# A nanobody against an N-acetyltransferase domain

The target was an N-acetyltransferase domain-containing protein: MTEYKDSLAESFKAGVTTVRNDKFHRYELHVDGELAVISQFLDKPGHIDFIHTETKPQFNGQGLAKVLAHFALDDVVASGKRIIPHCPYIAAYLKKHEGYEQDVDWPAEMPVGEPDNE

The starting binder was a 117-residue nanobody: QVQLQESGGGLVQAGGSLRLSCKASGITFSDYTMTWYRQAPGKERELVALIFTEGRIFTVDSVKGRFTISRDNVQNTVYLEMNNLKPEDTAVYYCNALDRLTLEHYWGQGTQVTVSS

Structure prediction before any mutation:
């Protein structure tokens, strides 16, 4: 399913691109060149610690944050690092989607925010 | 234009306390995620703590329990209360604002914190 996730992002959303931005330490999703979603992270030894996901209000409700989460989590795993989901959106995503269970180190304080960037 | 001005830095002995402030102008402050970063000489800038528009906070493990971020949306100010300071906390501390509408970051000029042993 991981390979389908990347392919689905490209095939379902013409004009959608996803990228890792190491200058700002975030994953980004762009729609027709406009930045629409970010997932901010801390780059730690052995881990990528996701701390915040934000969707521009005009792009809410289109499932774009889910597309970015799929891309970002696959990229982290491919780099050989583990995931820490301090971000409530990423935590909720991981609880709903299989395939990452062995790559996640859950924080001791579980995030309690709303995962509403769907 | 957007301006962020940090204050409250200085020289303090280990175990001491400081309170940093960052006053924002030219923005609708309540729409911004506010973050404190720090950068020690020869090191990369690192996130210390952030406070979201809805009030949730995140604090990195190295300062958790010692540093507290807060915001006052009436005064357009974000704070960093630093307690039990250690020499390794010595750095320039930067205020950062993330615009939720454009996803752009704005930076202050920084304030020096020096913790002597």
């Amino acid at each position: 399913m991981t390979e389908y996730k990347d392919s689905l992002a490209e095939s379902f959303k013409a004009g959608v691109t996803t990228v890792r931005n190491d200058k700002f330490h975030r994953y980004e999703l762009h729609v027709d060149g406009e930045l629409a979603v970010i997932s901010q992270f801390l780059d730690k030894p052995g881990h990528i610690d996701f701390i915040h996901t934000e969707t521009k209000p005009q792009f809410n409700g289109q499932g774009l944050a889910k597309v970015l989460a799929h891309f970002a989590l696959d990229d982290v795993v491919a780099s050989g690092k583990r995931i820490i989901p301090h971000c409530p959106y990423i935590a909720a995503y991981l609880k709903k989607h299989e395939g990452y269970e062995q790559d996640v180190d859950w924080p001791a304080e579980m995030p309690v925010g709303e995962p509403d960037n769907e | 234009q957007v301006q962020l001005q940090e204050s409250g830095g200085g020289l303090v002995q280990a175990g001491g306390s400081l309170r940093l402030s960052c006053k924002a102008s030219g923005i609708t402050f309540s729409d911004y995620t506010m973050t404190w970063y720090r950068q020690a000489p020869g090191k990369e800038r690192e996130l210390v703590a952030l406070i979201f528009t809805e009030g949730r906070i995140f604090t990195v493990d190295s300062v958790k329990g010692r540093f507290t971020i807060s915001r006052d949306n009436v005064q357009n100010t974000v704070y960093l209360e630093m307690n039990n300071l250690k020499p390794e906390d010595t750095a320039v501390y930067y205020c950062n604002a993330l615009d939720r509408l454009t996803l752009e970051h704005y930076w202050g000029q920084g304030t020096q914190v020096t913790v002597s042993s």

The site lay mainly on the target's strands. The nanobody's CDR2 loop sat over target Leu42, Ile51, His52, His86 and Pro88, while CDR3 covered a patch that included target Phe24, Arg26, Leu35, Ile38 and Glu54.

All structures and binding effects here were predicted, not measured. Residues are numbered sequentially along each chain, without an antibody numbering scheme. Each candidate carried substitutions in the current lead, initially the starting nanobody, and replaced it only if predicted to bind better.

## Hydrophobic contacts in CDR2 and CDR3

By the model's reckoning, p.Phe58Ser made a weaker binder than the starting design. In CDR2, Phe58 had rested against target Leu42, Ile51 and His86. Serine kept only Ile51, probably being too small and polar to cover this patch.

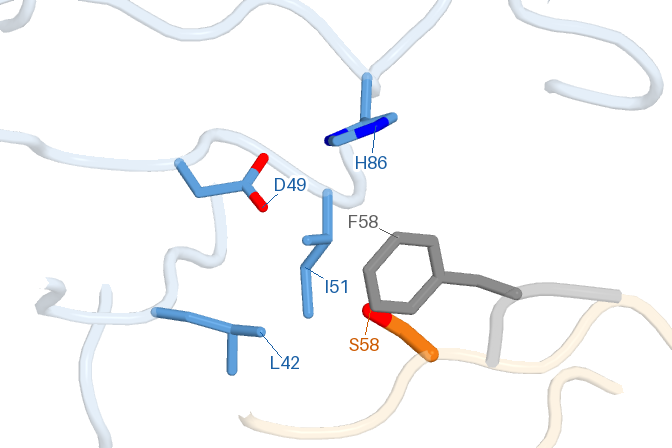
p.Phe58Ser beside target Leu42, Ile51 and His86, with the old side chain gray, the new one orange and target residues blue. In every panel, a dashed line is a polar contact in that particular model; the text counts only contacts that most of the models share.

The p.Leu98Phe variant was predicted to be the stronger binder and became the current lead. In CDR3, leucine had touched only target Ile38, whereas the ring also reached His52 and Glu54. That wider coverage apparently outweighed losses nearby, including binder His105's hydrogen bond to target Arg26.

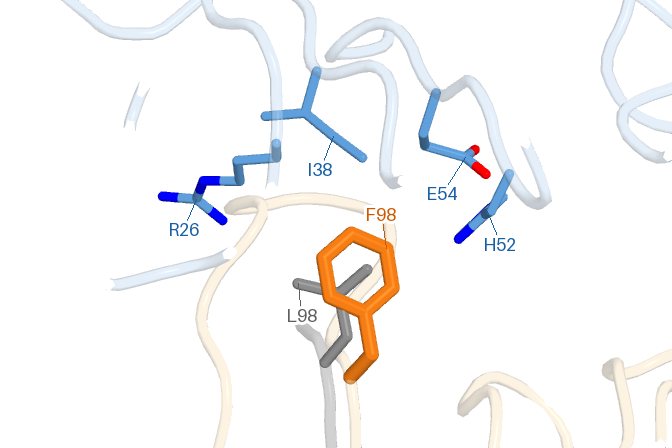
p.Leu98Phe with target Ile38, His52 and Glu54.

Introduced into that lead, p.Phe58Val produced a predicted loss in binding. Like serine, valine held target Ile51 but let go of Leu42 and His86. Hydrophobicity without reach seemed insufficient.

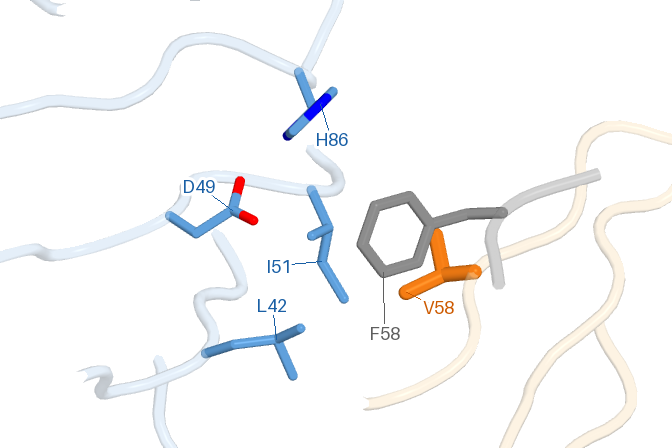
p.Phe58Val with target Leu42, Ile51 and His86.

## Loop positions 54 and 101

For p.Glu54Arg, the computed verdict was neutral, and the lead stayed. The binder's CDR2 glutamate had sat near the like-charged target Glu114, and arginine turned this into a salt bridge. The contacts did not explain why that brought no gain.

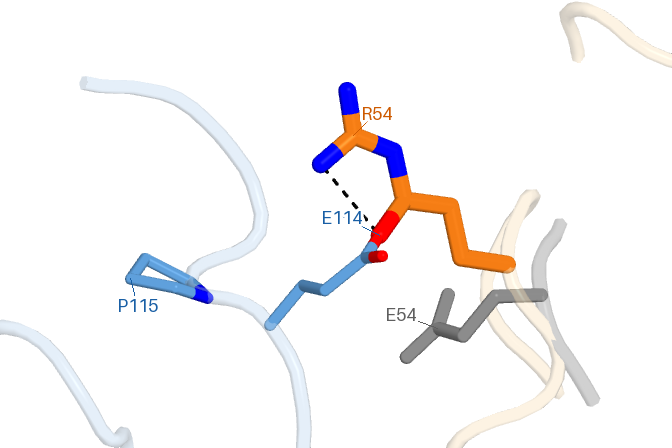
p.Glu54Arg near target Glu114 and Pro115.

Predicted binding improved after p.Leu101Trp, which was carried forward. This CDR3 leucine had touched only target Pro57. In a shifted pose, tryptophan lay across target Leu35, Ile38, Glu54, Thr55 and Lys56. Its broad ring could plausibly bury both hydrophobic side chains and the carbon stems of polar ones. The shift also gave binder Arg56 new hydrogen bonds, while framework Tyr37 and Leu47 lost their contacts.

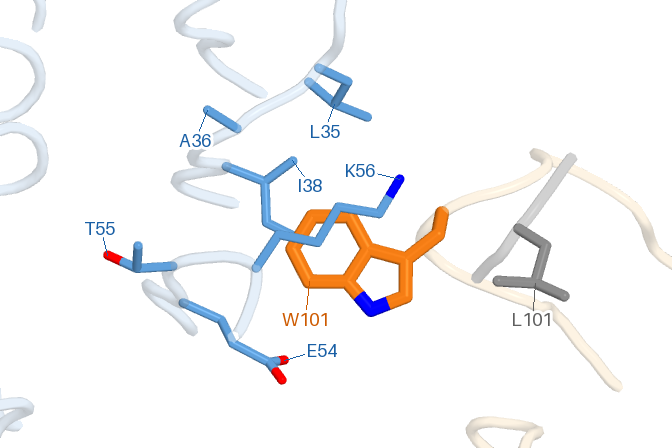
p.Leu101Trp with target Leu35, Ile38, Glu54, Thr55 and Lys56, the old binder laid onto the new pose.

## The loops around target His52 and Glu54

The model rated p.Arg56Val far weaker than the current lead. Arginine had reached from CDR2 to hydrogen-bond with target His52 and the Ile51 backbone, and to lean on Pro88. The short valine made no lasting contact.

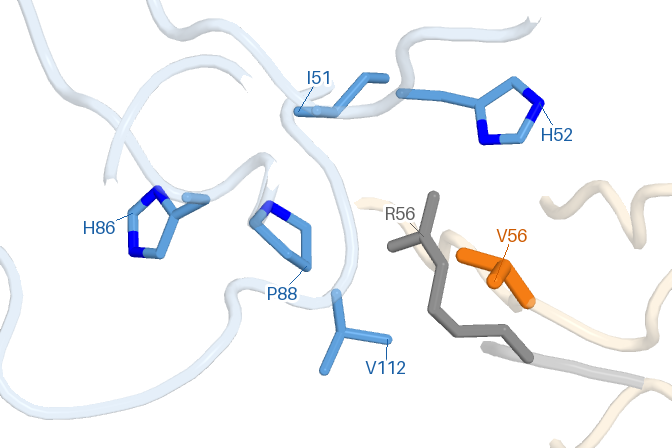
p.Arg56Val with target Ile51, His52 and Pro88.

Built from the same lead, p.Phe52Pro was also much the weaker binder in prediction. The CDR2 phenylalanine had lain against target Ile51 and His52. With proline, which removes the aromatic ring and constrains the backbone, the model could not place the nanobody reliably.

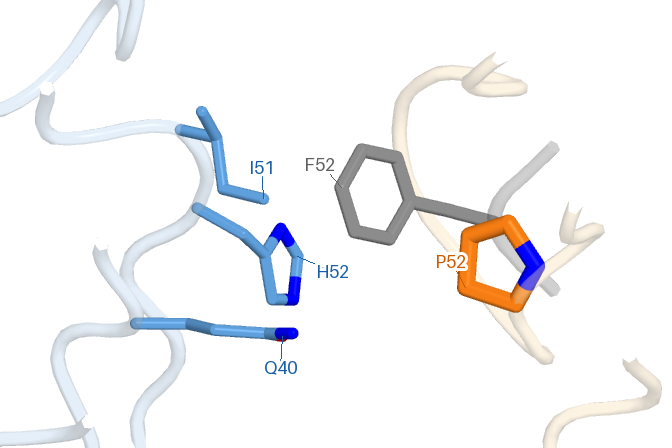
p.Phe52Pro with target Ile51 and His52.

Introduced together, p.Phe52Pro + p.Glu54Asp + p.Arg100Asn + p.Leu103Asn produced a predicted gain and gave a new lead. In CDR3, Asn100 swapped arginine's salt bridge with target Glu54 for a hydrogen bond, keeping the Ile38 contact and a backbone bond to Arg26. Asn103 stayed against target Phe24, as leucine had, and added a hydrogen bond to Arg26.

In CDR2, Pro52 retained only target His52. Binder Asp54 sat near the like-charged target Glu54, whereas its predecessor had grazed His52. Framework Leu47 and Asp61 engaged target Leu42 and His86 respectively, and binder Arg56 gave up its earlier partners. No single substitution could take the credit here, but proline's effect evidently depended on its company.

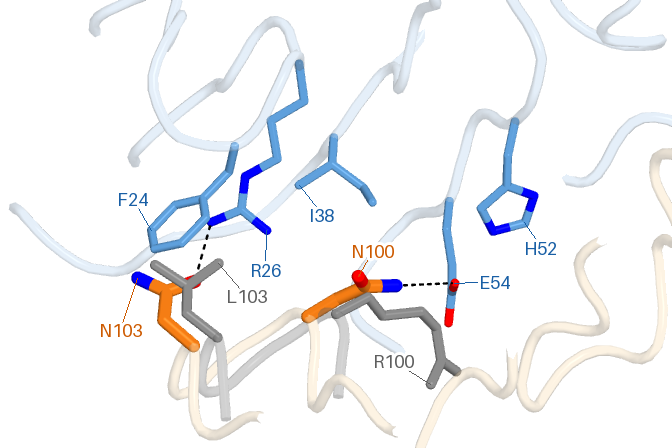
p.Arg100Asn + p.Leu103Asn with target Phe24, Arg26, Ile38 and Glu54.

For the reversal p.Asn100Arg, the computed verdict was a large loss. The salt bridge to target Glu54 returned in place of the hydrogen bond, but binder Leu47 came away from target Leu42. This isolated asparagine's value in the new lead, perhaps because a compact side chain let the whole nanobody seat better.

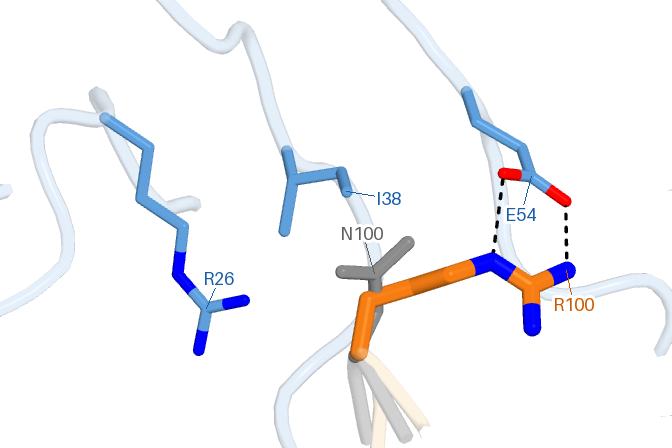
p.Asn100Arg with target Arg26, Ile38 and Glu54.

## Rings along the strands

Modelled binding fell after p.Phe58Trp. The larger ring preserved phenylalanine's contacts with target Leu42 and Ile51 but missed His86, suggesting that shape mattered as well as size.

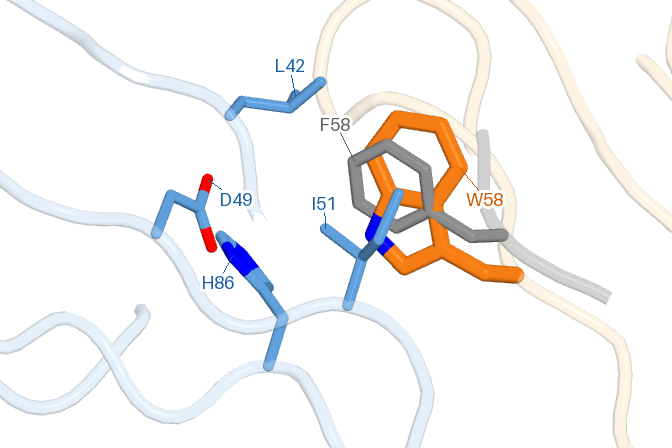
p.Phe58Trp with target Leu42, Ile51 and His86.

By the model's reckoning, p.Pro52Gly bound about as well as the current lead, which was retained. Glycine only brushed target His52, where proline had packed, and binder Leu50 picked up that contact. Proline's rigidity therefore seemed dispensable.

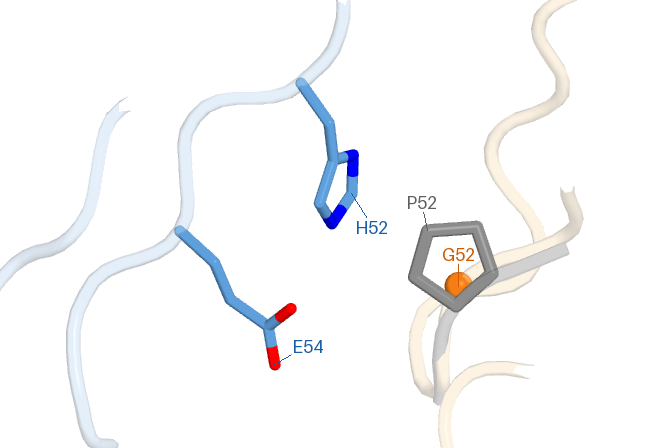
p.Pro52Gly near target His52 and Glu54.

The p.Phe98Trp variant was predicted to be far weaker. By this stage, binder Phe98 rested on target Phe24. Tryptophan yielded no dependable pose, possibly because the space could not take a larger ring.

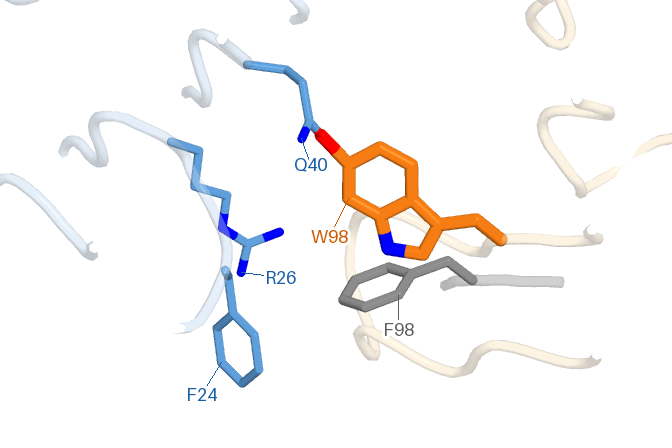
p.Phe98Trp with target Phe24, Arg26 and Gln40.

Introduced into the current lead, p.Phe58Ser produced a large predicted loss. Serine again kept target Ile51 while abandoning Leu42 and His86. Binder Asp61 traded its hydrogen bond with target His86 for a salt bridge to Lys44, and binder Asn100 lost its bond to target Glu54. The ring may have been steadying the wider interface.

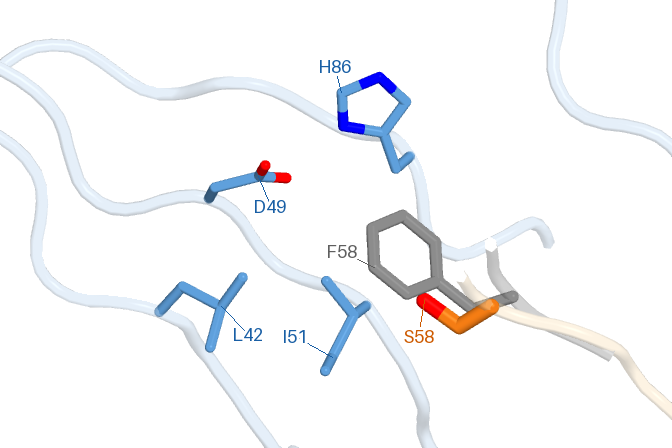
p.Phe58Ser with target Leu42, Asp49, Ile51 and His86.

## CDR2 and its CDR3 partners

For p.Arg56Ala, the computed verdict was a heavy loss. In this lead, the arginine hydrogen-bonded to the backbone of target Glu114 and lay against Pro115. Alanine was presumably too short to replace it, and no reliable pose emerged.

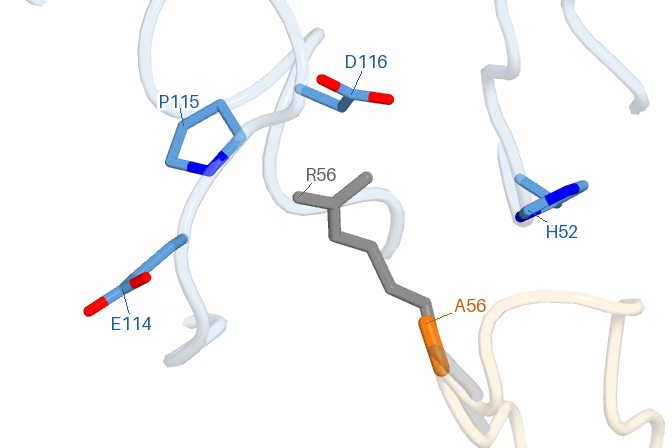
p.Arg56Ala near target Glu114 and Pro115, the variant laid onto the earlier design's pose.

Predicted binding dropped sharply after p.Leu50Val + p.Asp54Ser + p.Phe98Tyr + p.Trp101Phe. These changes shrank the side chains touching target Ile51 and the Leu35 to Ile38 stretch, removed a charge near target Glu54, and added a hydroxyl beside Phe24. The model found no trustworthy pose, and the blame could not be divided.

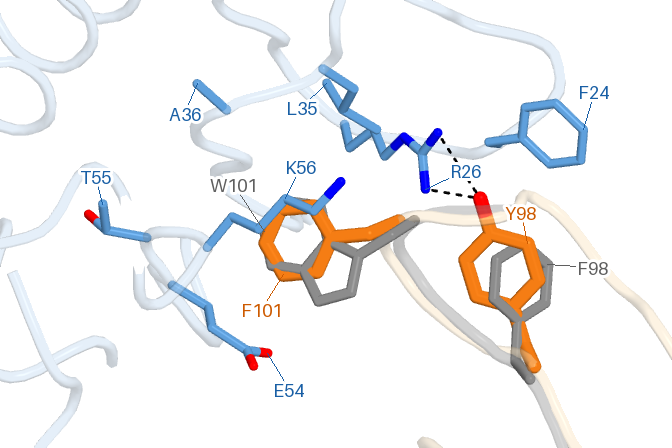
p.Trp101Phe + p.Phe98Tyr with target Phe24, Leu35, Ala36 and Lys56.

The model put p.Arg56Trp about level with the current lead, so arginine stayed. Tryptophan left target Glu114 and Pro115, instead bonding to the Ile51 backbone and nestling against His52, Pro88 and Val112. One set of contacts seemed to substitute for the other.

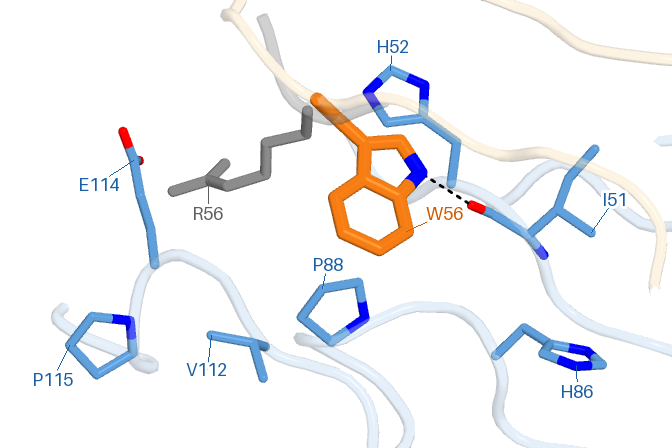
p.Arg56Trp with target Ile51, His52, Pro88 and Val112.

Built from the same lead, p.Phe58Arg was expected to bind far more weakly. Arginine hydrogen-bonded to the target's Ile51 backbone, touched Pro88 and formed a salt bridge with Asp116. These apparently could not replace the ring's packing against target Leu42, Ile51 and His86.

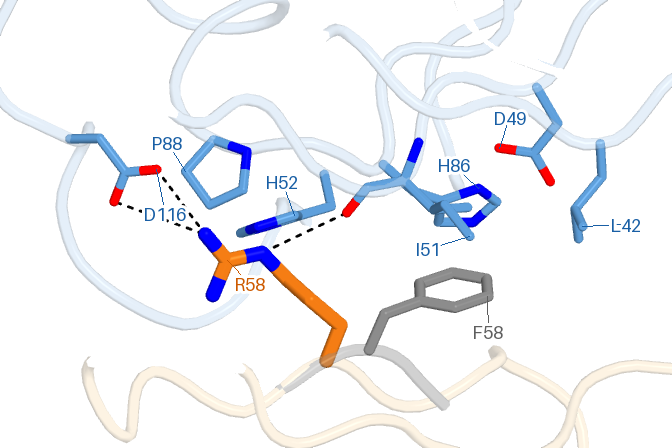
p.Phe58Arg with target Leu42, Ile51, His86, Pro88 and Asp116.

Introducing p.Arg56His produced no net change in predicted binding, and the lead stood. Histidine lost arginine's hold on target Glu114 and Pro115, only skimming His52 and Glu114. Contacts alone did not explain why it was tolerated when alanine was not.

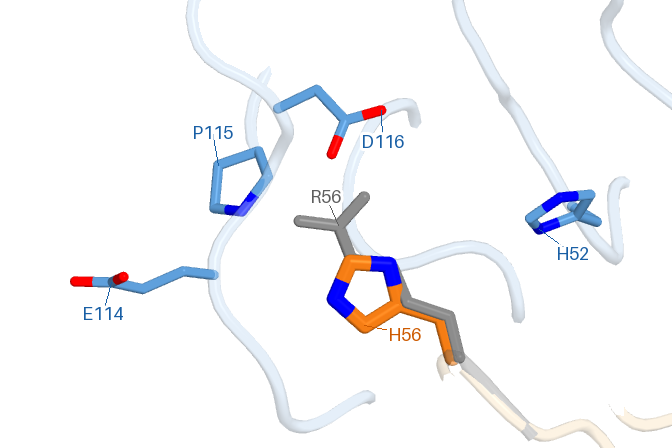
p.Arg56His with target His52, Glu114 and Pro115.

For p.Leu50Tyr + p.Arg56Ile + p.Phe98Tyr + p.Asn100Leu, the computed verdict was a large loss. Tyr50 extended leucine's packing from target Ile51 to His52 and added hydrogen bonds there. Tyr98 left target Phe24 to bond with Arg26. Ile56 gave up target Glu114 and Pro115, merely grazing Pro88, and Leu100 touched target Glu54 without asparagine's hydrogen bond. Any of these changes could have contributed.

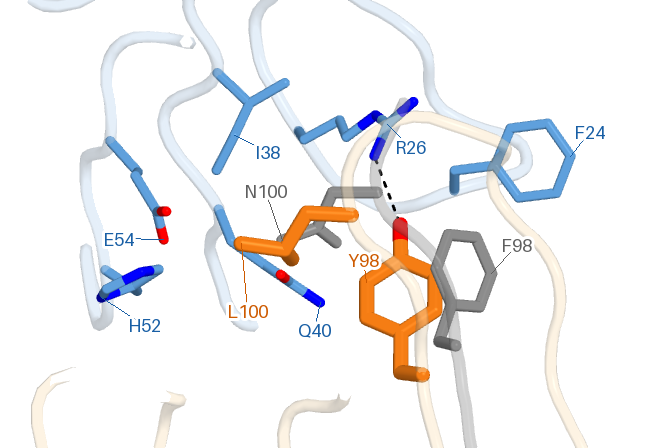
p.Asn100Leu + p.Phe98Tyr with target Phe24, Arg26, Ile38 and Glu54.

## The complete interface

The best design carried p.Phe52Pro + p.Glu54Asp + p.Leu98Phe + p.Arg100Asn + p.Leu101Trp + p.Leu103Asn. It had a confidently modelled interface and was predicted to bind far better than the starting nanobody.

Its sequence was: QVQLQESGGGLVQAGGSLRLSCKASGITFSDYTMTWYRQAPGKERELVALIPTDGRIFTVDSVKGRFTISRDNVQNTVYLEMNNLKPEDTAVYYCNAFDNWTNEHYWGQGTQVTVSS

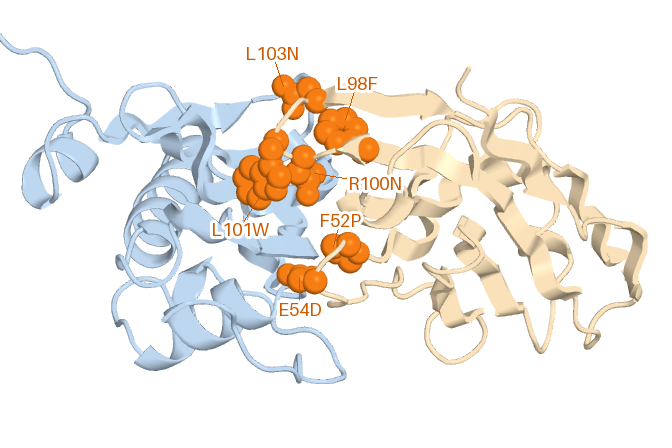
The final complex, with the target pale blue, the binder pale orange and side chains that differ from the start as orange spheres.

## What this target wants from a binder

The predictions favored aromatic rings fitted to separate patches. Binder Phe58 spanned target Leu42, Ile51 and His86, and every replacement, smaller, larger or charged, lost His86 and fared worse. Binder Trp101 covered target Leu35 to Ile38 and Glu54 to Lys56. Binder Phe98, beside target Phe24, did better than leucine or tryptophan in the leads where each was compared.

Near target Arg26 and Glu54, the predictions favored compact polar side chains: binder Asn100 and, with less direct evidence, Asn103. Binder position 56 accepted arginine, tryptophan or histidine, but not the smaller alanine or valine. Position 52 tolerated proline or glycine once other positions had changed, although proline alone was costly.

The predictions argued against shrinking positions 56 and 58, enlarging the rings at 58 and 98, and chasing salt bridges. Arginine formed one at each of binder positions 54, 58 and 100, and none of those substitutions improved predicted binding.